# Reading BolA's Charged and Greasy Face

The target is the cell division protein BolA from Gammaproteobacteria, a small protein linked to cell shape and stress responses. The binder is an antibody Fv, made of one heavy-chain and one light-chain variable domain.

The site poses a mixed chemical problem. The target's last helix offers greasy side chains (W76, M79, L81, F82) interleaved with positive ones (R77, K78, K80). Beside it, a strand surface presents N30, T32, S67, R69 and L71, with the acidic E23 nearby. A binder has to cover the grease without stranding the charges.

The starting antibody divides the work. Heavy-chain W31 and D32 meet R69, heavy-chain L54 and L55 lie against W76, and a greasy light-chain cluster surrounds F82. Light-chain D33 pairs with R77.

Every structure and every outcome here is computed, not measured, and any of them could be wrong. Residues are numbered sequentially along each chain, not by an antibody numbering scheme.

Target sequence: MNAAEIQNLLSSAIADAAHIAVEGDGGKFNVTIVHPAFETLRPVAKQQMVYGPLQPHIASGAIHAVSMRTLTPEEWRKMKLFG

Starting antibody: VH: QVQLVQSGAEVKKPGSSVKVSCKASGGSISWDATSWVRQAPGQGLEWMGWINLLLDTINYAQKFQGRVIITADESSNTAYMELNSLKSEDTAVYYCAKQGQSDYGSGSYDFPFGLNIWGQGTMVTVSS VL: DIVLTQTPLSLPVSLGDQASISCRSSQSLLHSDGLTLLHWYLQKPGQSPKLLIYKVSNRFSGVPDRFSGSGSGTDFTLKISRVEAEDLGVYFCSQLSLPRRITFGAGTKLELK

The two are predicted to dock like this:
């Protein structure tokens, strides 16, 4: 799979994300997700929101590794100003 | 961990240009801003500008506006700084630097907004 | 641009001394969010700078607890409780302000008497 396919998959599966960006190739990908729910979700729940849609492709070997950055809209705003 | 490796030292004549490269490994050049900072011999640090491909933004320090061009290429994972119309006072070590993160897998991100990843520096000598 | 004034420019010490370095800004570094993006770097001879303290008082990973940062508004201080040989070098304060601008102090050379 490529980054664009993963971005489409996540965008389709995760409602109400403020932003989704995917980079990478060769089965190794970096995911940035901005979501208001991350303000209250525990770390495991944040990871599951991202890994859940990707699990069949991880199991098949189309995705070898996923690194993720899970941001609230406020964290994203600060990143846009100072990052 | 993210690492930045810069191109080799250069000797230039006044009036020419230099383009220094900064290749990232262990992370994407796109995830955080990449700054360029220079240091003339025996002098302090001087910020030249930065690029953030994720935010599609470029900012230059006023002193370098019009002479510096900062770019990046996602496919080669490399940032570039080009300085035009070189003068002897442009003799310096040029660094790329960025805010990096050592762990993307946990879903947590600490935003220091400081420059914690530095290239090794590139000496540019402008001889008249 | 925001000017950062460091004092002293040279700080001779003996090993084991306490050291204190001041950084004063030409205007308040307090952002409306409550953030103050004042950082401290150490540059050893022949090396790239290394981040020590970020956001006034936070030690970066691997930085010994003998380093501490404090201050607010326009006045900031880096302290070293007991100077060790590996602490020698040039210390820079820096700030990140809006619009996106980074400036550095002139540096403070920590050196043996």
């Amino acid at each position: 799979m490529n980054a664009a396919e993963i971005q489409n998959l996540l965008s389709s599966a995760i409602a109400d994300a403020a932003h989704i960006a995917v980079e990478g190739d060769g089965g190794k990908f970096n995911v940035t997700i901005v979501h208001p729910a991350f303000e209250t979700l525990r770390p495991v729940a944040k990871q599951q929101m991202v890994y859940g849609p990707l699990q069949p492709h991880i199991a098949s070997g189309a995705i070898h590794a996923v690194s993720m950055r899970t941001l609230t809209p406020e964290e994203w705003r600060k990143m846009k100003l100072f990052g | 961990q993210v690492q930045l490796v810069q191109s080799g030292a250069e000797v230039k004549k006044p009036g020419s240009s230099v383009k220094v490269s900064c290749k990232a490994s262990g992370g994407s050049i796109s995830w955080d801003a990449t700054s360029w900072v220079r240091q003339a011999p025996g002098q302090g640090l001087e910020w030249m500008g930065w690029i953030n491909l994720l935010l599609d933004t470029i900012n230059y320090a006023q002193k370098f506006q019009g002479r510096v061009i900062i770019t990046a290429d996602e496919s080669s994972n490399t940032a570039y700084m080009e300085l035009n119309s070189l003068k002897s006072e442009d003799t310096a070590v040029y660094y790329c630097a960025k805010q990096g993160q050592s762990d993307y897998g946990s879903g947590s991100y600490d935003f220091p907004f400081g420059l914690n990843i530095w290239g090794q520096g590139t000496m540019v000598t402008v001889s008249s | 641009d925001i000017v950062l004034t460091q004092t002293p420019l040279s700080l001779p010490v003996s090993l084991g001394d306490q050291a204190s370095i001041s950084c004063r800004s030409s205007q308040s570094l307090l952002h409306s969010d409550g953030l103050t993006l004042l950082h401290w770097y150490l540059q050893k001879p022949g090396q790239s700078p290394k981040l020590l303290i970020y956001k006034v008082s936070n030690r970066f990973s691997g930085v010994p607890d003998r380093f501490s940062g404090s201050g607010s508004g326009t006045d900031f201080t880096l302290k070293i409780s007991r100077v060790e040989a590996e602490d020698l070098g040039v210390y820079f304060c820096s700030q990140l302000s809006l619009p996106r601008r980074i400036t550095f102090g002139a540096g403070t050379k920590l050196e043996l008497k």

## Heavy-chain W31F + F113Y

What if two heavy-chain aromatics are exchanged for other aromatics, W31F in CDR-H1 and F113Y in CDR-H3? The pair is predicted to be deleterious, so the parent sequence stays as it was. W31 covers target N30 and R69, and its backbone hydrogen-bonds to R69. F113 packs against K78, M79, F82 and G83. The variant has no reliable modelled placement, so its new contacts can't be read. One possible reason is that phenylalanine is smaller than tryptophan and covers less of the strand.

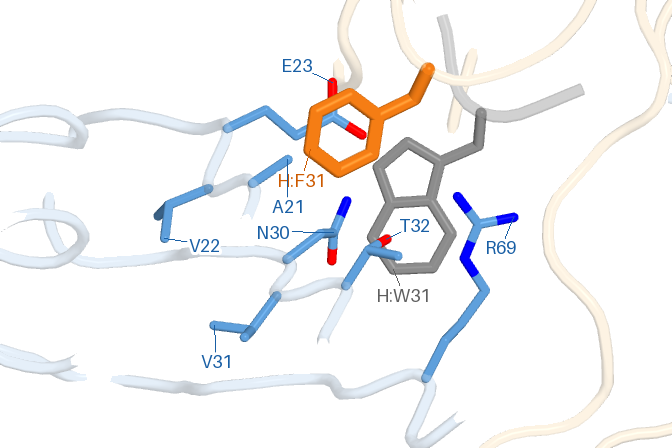
Heavy-chain W31F near target N30 and R69, with the old side chain in gray, the new one in orange and the target's residues in blue. Dashes in these pictures mark polar contacts in a single prediction; some don't hold up in repeat predictions, and the text doesn't count them.

## Heavy-chain L54F + Y104W, light-chain L98V

Can three greasy contacts be resized at once, with L54F in CDR-H2, Y104W in CDR-H3 and L98V in CDR-L3? Predicted affinity is about the same, and the parent sequence is kept. F54 still packs on target W76 and adds A21. W104 keeps S67 and adds N30, while V98 holds F82 but gives up L81. The likely reason for the neutral result is that all three positions keep their nonpolar character.

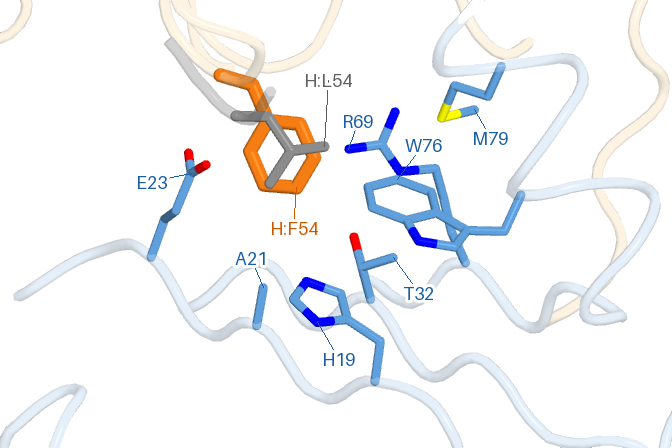
Heavy-chain L54F near target A21 and W76.

## Heavy-chain N52R, light-chain L96Y

Would larger side chains work at N52 in CDR-H2 and L96 in CDR-L3? This variant has lower predicted affinity and is not carried forward. In the parent sequence, the N52 side chain hydrogen-bonds to the backbone of target G83, and L96 packs on F82. Neither replacement settles into a trustworthy pose. Arginine is much longer than asparagine and may not fit the same small space, though the two mutations can't be separated.

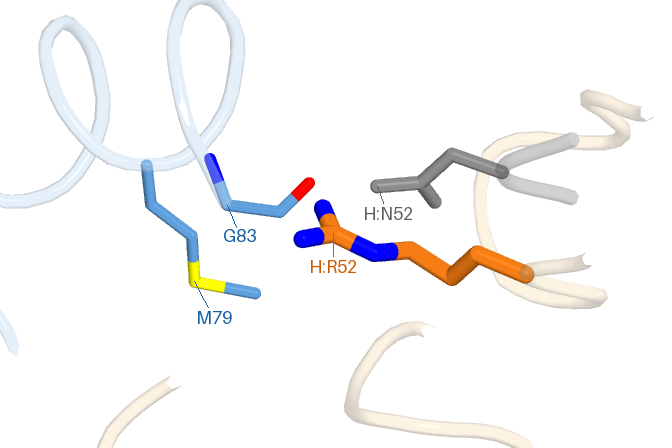
Heavy-chain N52R near target M79 and G83.

## Heavy-chain A33Y, light-chain L96H

What does a big aromatic do at A33, a CDR-H1 residue that only grazes target G83, when L96H is made in CDR-L3 as well? The combination is predicted to be deleterious, and the parent sequence stands. L96 had been packing on F82, but the model gives no dependable position for either new side chain. Tyrosine is far bulkier than alanine, so crowding at position 33 is a plausible cause, with L96H an equally open suspect.

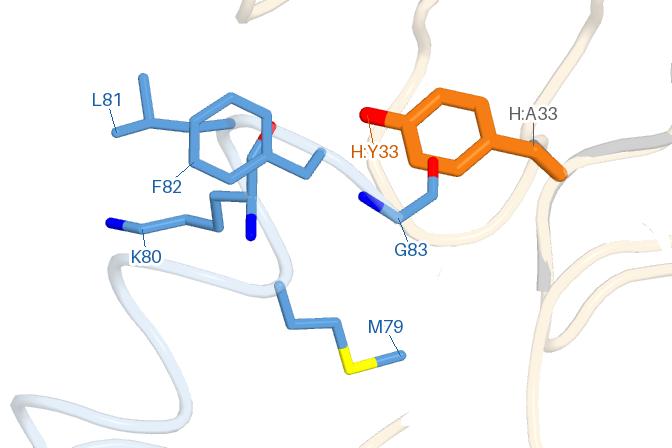
Heavy-chain A33Y, laid onto the earlier design's pose, near target M79, F82 and G83.

## Heavy-chain L55D + S106T

Can an acid replace a greasy residue beside a lysine? L55D tests this in CDR-H2, alongside S106T in CDR-H3. The answer is predicted to be neutral, so the parent sequence remains unchanged. L55 packs on target W76 and K80, whereas D55 only brushes K80. T106 loses the backbone hydrogen bond to Q47 that S106 made. Elsewhere, D32 loses its salt bridge with R69 and Y109 its packing on R69 and L71, while W31 gains a hydrogen bond to T32. These gains and losses may roughly cancel.

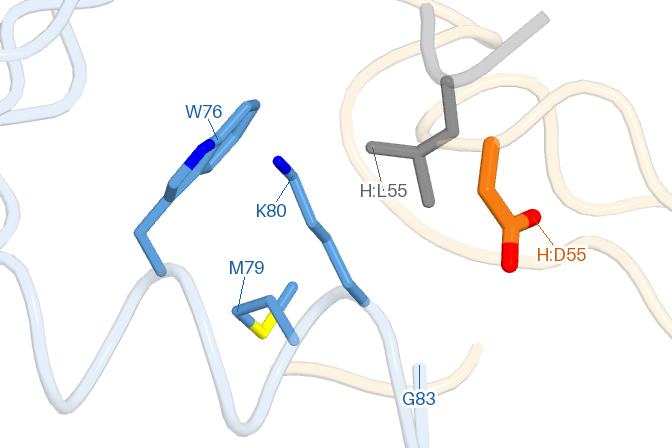
Heavy-chain L55D near target W76 and K80.

## Heavy-chain S28P + S108R

What if S28 in CDR-H1 becomes a proline and S108 in CDR-H3 an arginine? Predicted affinity is higher, and this variant becomes the parent sequence. S28 had a hydrogen bond to target E23; P28 packs on N30 instead. Position 108 has no steady target contact before or after. Y109 gains a side-chain hydrogen bond to the backbone of T70, and W31 gains one to T32. The contacts don't show which mutation deserves the credit.

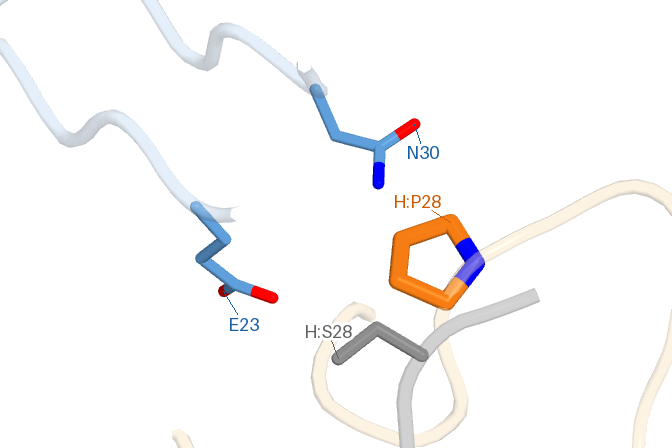
Heavy-chain S28P near target E23 and N30.

## Heavy-chain D32E + Y104I, light-chain D33E

Is a slightly longer acid as good as aspartate? D32E in CDR-H1 and D33E in CDR-L1 ask that question, joined by Y104I in CDR-H3. Together they are predicted to be deleterious, and the parent sequence is retained. In it, light-chain D33 forms a salt bridge with target R77, Y104 packs on R69 and L71, and D32 makes only slight contact with M79 and G83. The variant's own contacts are too uncertain to read. Glutamate keeps the charge but is longer, which may upset a close pairing.

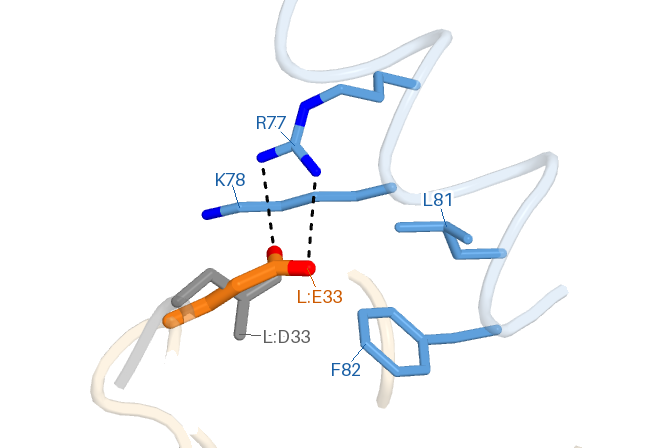
Light-chain D33E near target R77 and K78.

## Heavy-chain P28S + W31F + G105S

What happens when P28 goes back to serine, with W31F beside it in CDR-H1 and G105S in CDR-H3? Predicted affinity is far lower, and the parent sequence holds. W31 now covers target N30, S67, M68 and R69 and hydrogen-bonds to T32, so it has more to lose than before. P28 packs on N30, and G105 scarcely reaches P43. No new pose is reliable, but the smaller ring at position 31 again offers less surface.

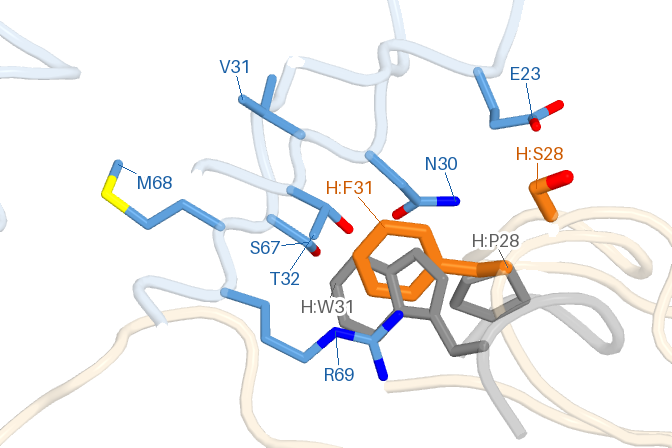
Heavy-chain P28S and W31F near target N30, T32 and R69.

## Heavy-chain A33I + Y104M, light-chain R100H

Could flexible or branched greasy residues serve at A33 in CDR-H1 and Y104 in CDR-H3, with R100H in CDR-L3? This variant is predicted to be strongly deleterious, and the parent sequence is kept. Y104 packs on target R69 and L71, and the R100 side chain hydrogen-bonds to the backbone of K80. The replacements have no clear modelled placement. Isoleucine, like tyrosine before it, is bulkier than A33, which may crowd the spot near G83.

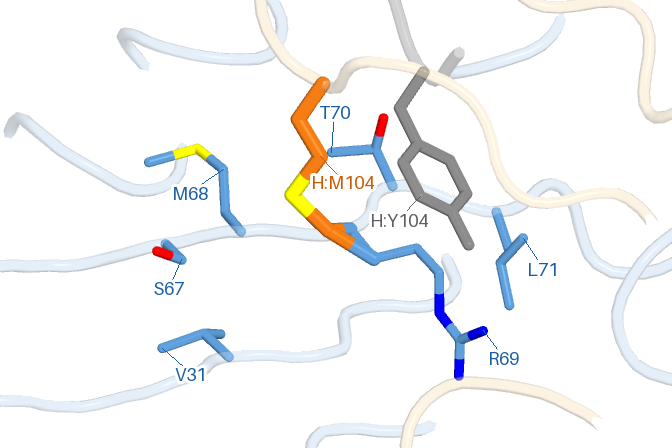
Heavy-chain Y104M near target S67, R69 and L71.

## Heavy-chain S102L + S106G

What do two changes within CDR-H3 do when neither residue has a firm grip on the target? Predicted affinity is far higher, and this variant is the new parent sequence. L102 has no steady target contact, just like S102, and G106 merely skims P43 and K46. The shifts appear elsewhere: Q101 now packs on and hydrogen-bonds to R69, and W50 packs on F82, while Y104 lets go of R69. The direct contacts don't explain so large a gain.

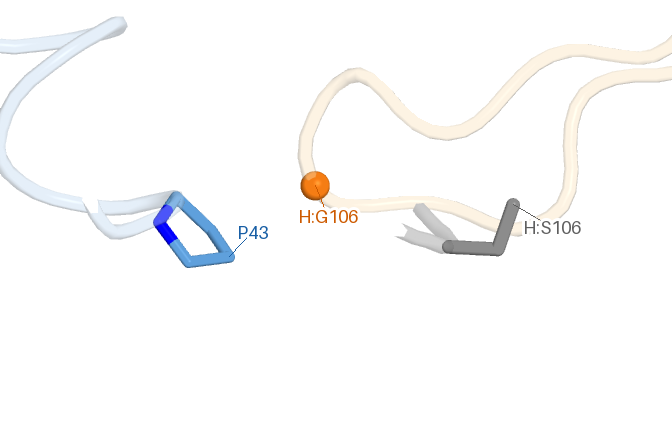
Heavy-chain S106G near target P43, with the old binder laid onto the new pose.

## Heavy-chain W50R + G100E, light-chain L35E

Can charge replace grease at W50 in CDR-H2 and L35 in CDR-L1, with G100E added in CDR-H3? The trio is predicted to be beneficial and becomes the parent sequence. R50 gives up W50's packing on target F82 and G83 for a side-chain hydrogen bond to the backbone of G83. E35 still packs on K78 and F82 and gains a salt bridge with K78. E100 has no steady target contact. The opposite charge beside K78 is a sensible partial explanation, though the mutations were not separated.

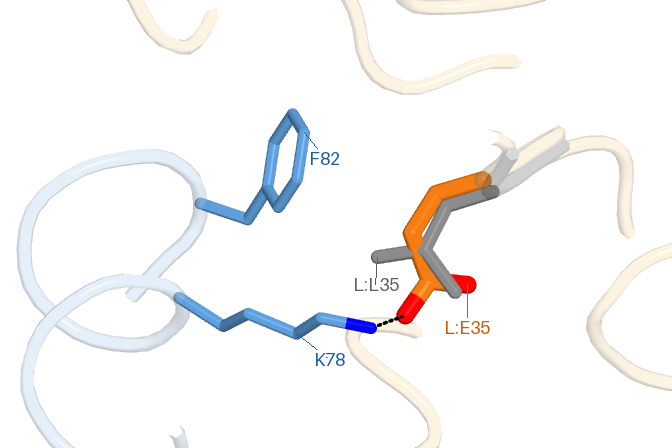
Light-chain L35E near target K78 and F82.

## Heavy-chain L54S + Y109S

How much do L54 in CDR-H2 and Y109 in CDR-H3 matter if both shrink to serine? The pair has far lower predicted affinity, so the parent sequence stays. L54 packs on target T32 and W76, but S54 only grazes R69. Y109 packs on R69 and L71 and hydrogen-bonds to the backbone of T70, while S109 is left with a faint touch on E75. Serine is probably too small and polar to fill either role.

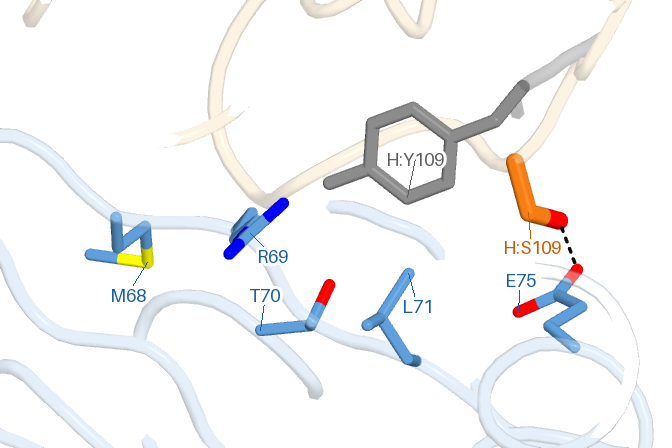
Heavy-chain Y109S near target R69, T70 and L71.

## Heavy-chain S30Y + W31S

Can a new aromatic at S30 make up for losing the one next door at W31, both in CDR-H1? Predicted affinity is lower, and the parent sequence is unchanged. Y30 does gain packing on target E23 and N30 and a hydrogen bond to N30. S31 keeps only the backbone hydrogen bond to R69, losing W31's packing on N30, S67, M68 and R69 and its bond to T32. The new ring apparently doesn't replace that broad cover.

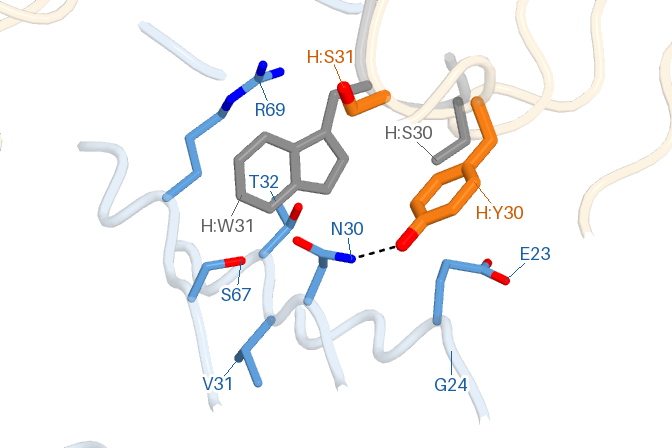
Heavy-chain S30Y and W31S near target E23, N30, T32 and R69.

## Heavy-chain Q99S + Y109S

What if Y109S is paired with Q99S, also in CDR-H3? This is predicted to be deleterious, and the parent sequence carries on. The Q99 side chain hydrogen-bonds to the backbone of target F82, and S99 has no steady contact. Y109S again loses R69, L71 and T70. Both serines are shorter than the residues they replace, which fits the lost contacts, but the two effects remain entangled.

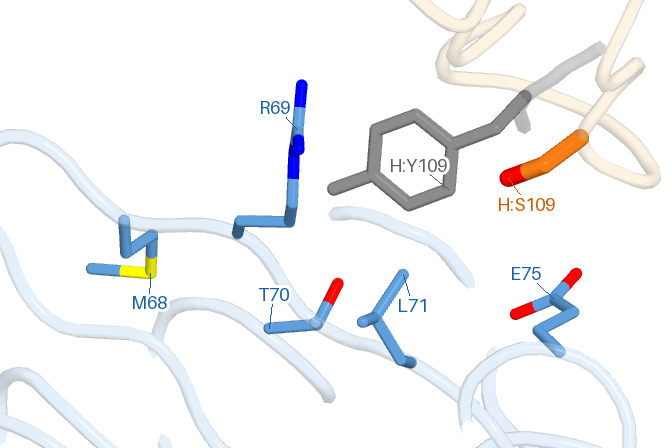
Heavy-chain Y109S, from the variant with Q99S, near target R69, T70 and L71.

## Heavy-chain R50Y + Q101D, light-chain L98V

Will tyrosine do at R50 in CDR-H2, with Q101D in CDR-H3 and L98V in CDR-L3? Predicted affinity is lower, and the parent sequence is retained. Y50 only skims target G83, without R50's hydrogen bond. D101 barely meets R69, although their charges are opposite, where Q101 both packed and hydrogen-bonded. V98 keeps F82 but loses L81. The lost polar contacts are the likelier cause, since L98V also appeared in an earlier neutral variant.

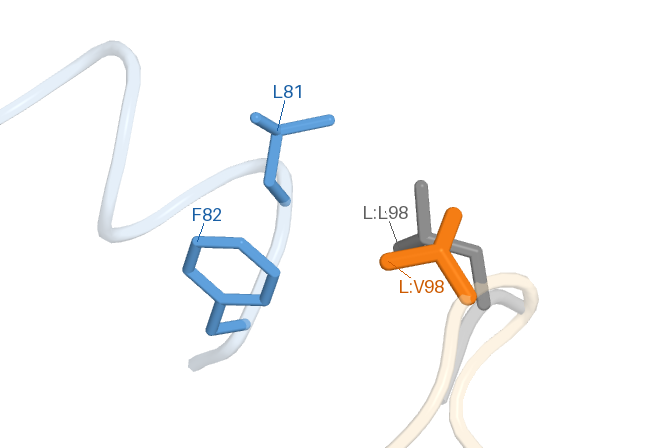
Light-chain L98V near target L81 and F82.

## Heavy-chain Q99W + G106Y

Could large aromatics improve CDR-H3 at Q99 and G106? They are predicted to be deleterious together, and the parent sequence is not replaced. W99 packs on target M79 and G83 but loses Q99's side-chain hydrogen bond to the backbone of F82. Y106 has only a glancing contact with P43, and the backbone hydrogen bond from G106 to K46 is gone. Added bulk seems a poor trade for those polar contacts.

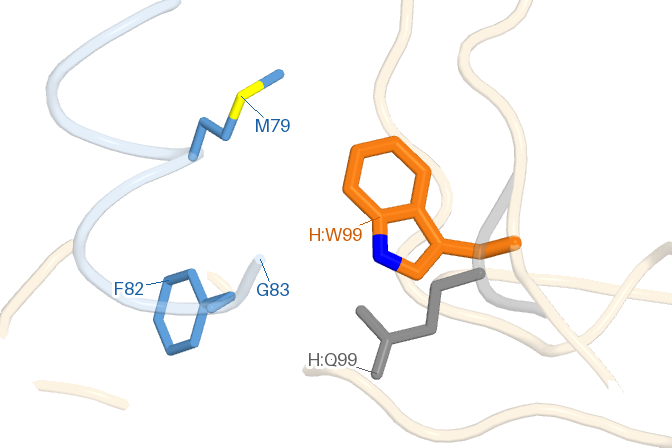
Heavy-chain Q99W near target M79, F82 and G83.

## The best design

The overall best is the variant that introduced heavy-chain W50R and G100E with light-chain L35E, on top of the earlier S28P, S108R, S102L and S106G in the heavy chain. Its predicted affinity is far higher than the starting antibody's, and its modelled interface is confident.

Final antibody: VH: QVQLVQSGAEVKKPGSSVKVSCKASGGPISWDATSWVRQAPGQGLEWMGRINLLLDTINYAQKFQGRVIITADESSNTAYMELNSLKSEDTAVYYCAKQEQLDYGGGRYDFPFGLNIWGQGTMVTVSS VL: DIVLTQTPLSLPVSLGDQASISCRSSQSLLHSDGETLLHWYLQKPGQSPKLLIYKVSNRFSGVPDRFSGSGSGTDFTLKISRVEAEDLGVYFCSQLSLPRRITFGAGTKLELK

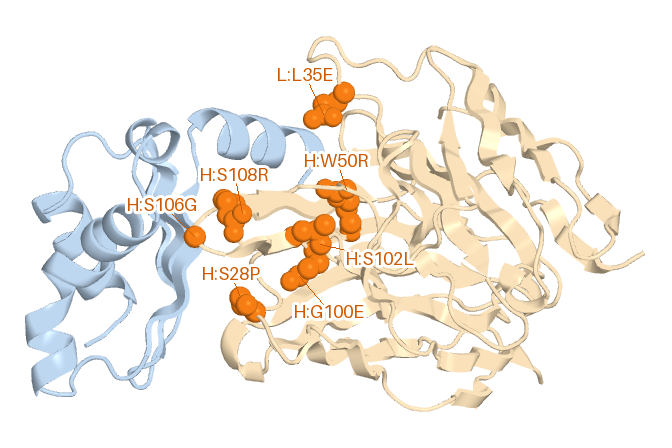
The whole final complex, with the target in pale blue, the binder in pale orange and the side chains that differ from the start as orange spheres.

## What this target wants from a binder

On the strand side, the predictions favor a broad aromatic at heavy-chain W31, where every variant with phenylalanine or serine fares worse. They also favor tyrosine at heavy-chain Y109, which reaches R69, L71 and T70; both variants with serine there lose affinity. Heavy-chain Y104 tolerates tryptophan in a neutral combination, while isoleucine and methionine appear only in losing ones.

Around W76, a greasy residue suits heavy-chain L54: phenylalanine appears in a neutral variant, serine in a far worse one. Near F82, leucine at light-chain L96 looks preferable to tyrosine or histidine. Each of these changes came with others, so the lessons are leanings.

Polar and charged groups earn their place where they have a partner. The predictions favor an acid at light-chain D33 for R77 and at light-chain E35 for K78, a long polar side chain at heavy-chain Q99 for the backbone of F82, glutamine at heavy-chain Q101 for R69, and arginine at heavy-chain R50 for the backbone of G83.

What to avoid is bulk at heavy-chain A33 and G106, and small serines where a large side chain covers the target. Some of the largest predicted gains came with residues that hardly touch BolA, so a contact map alone would not have found them.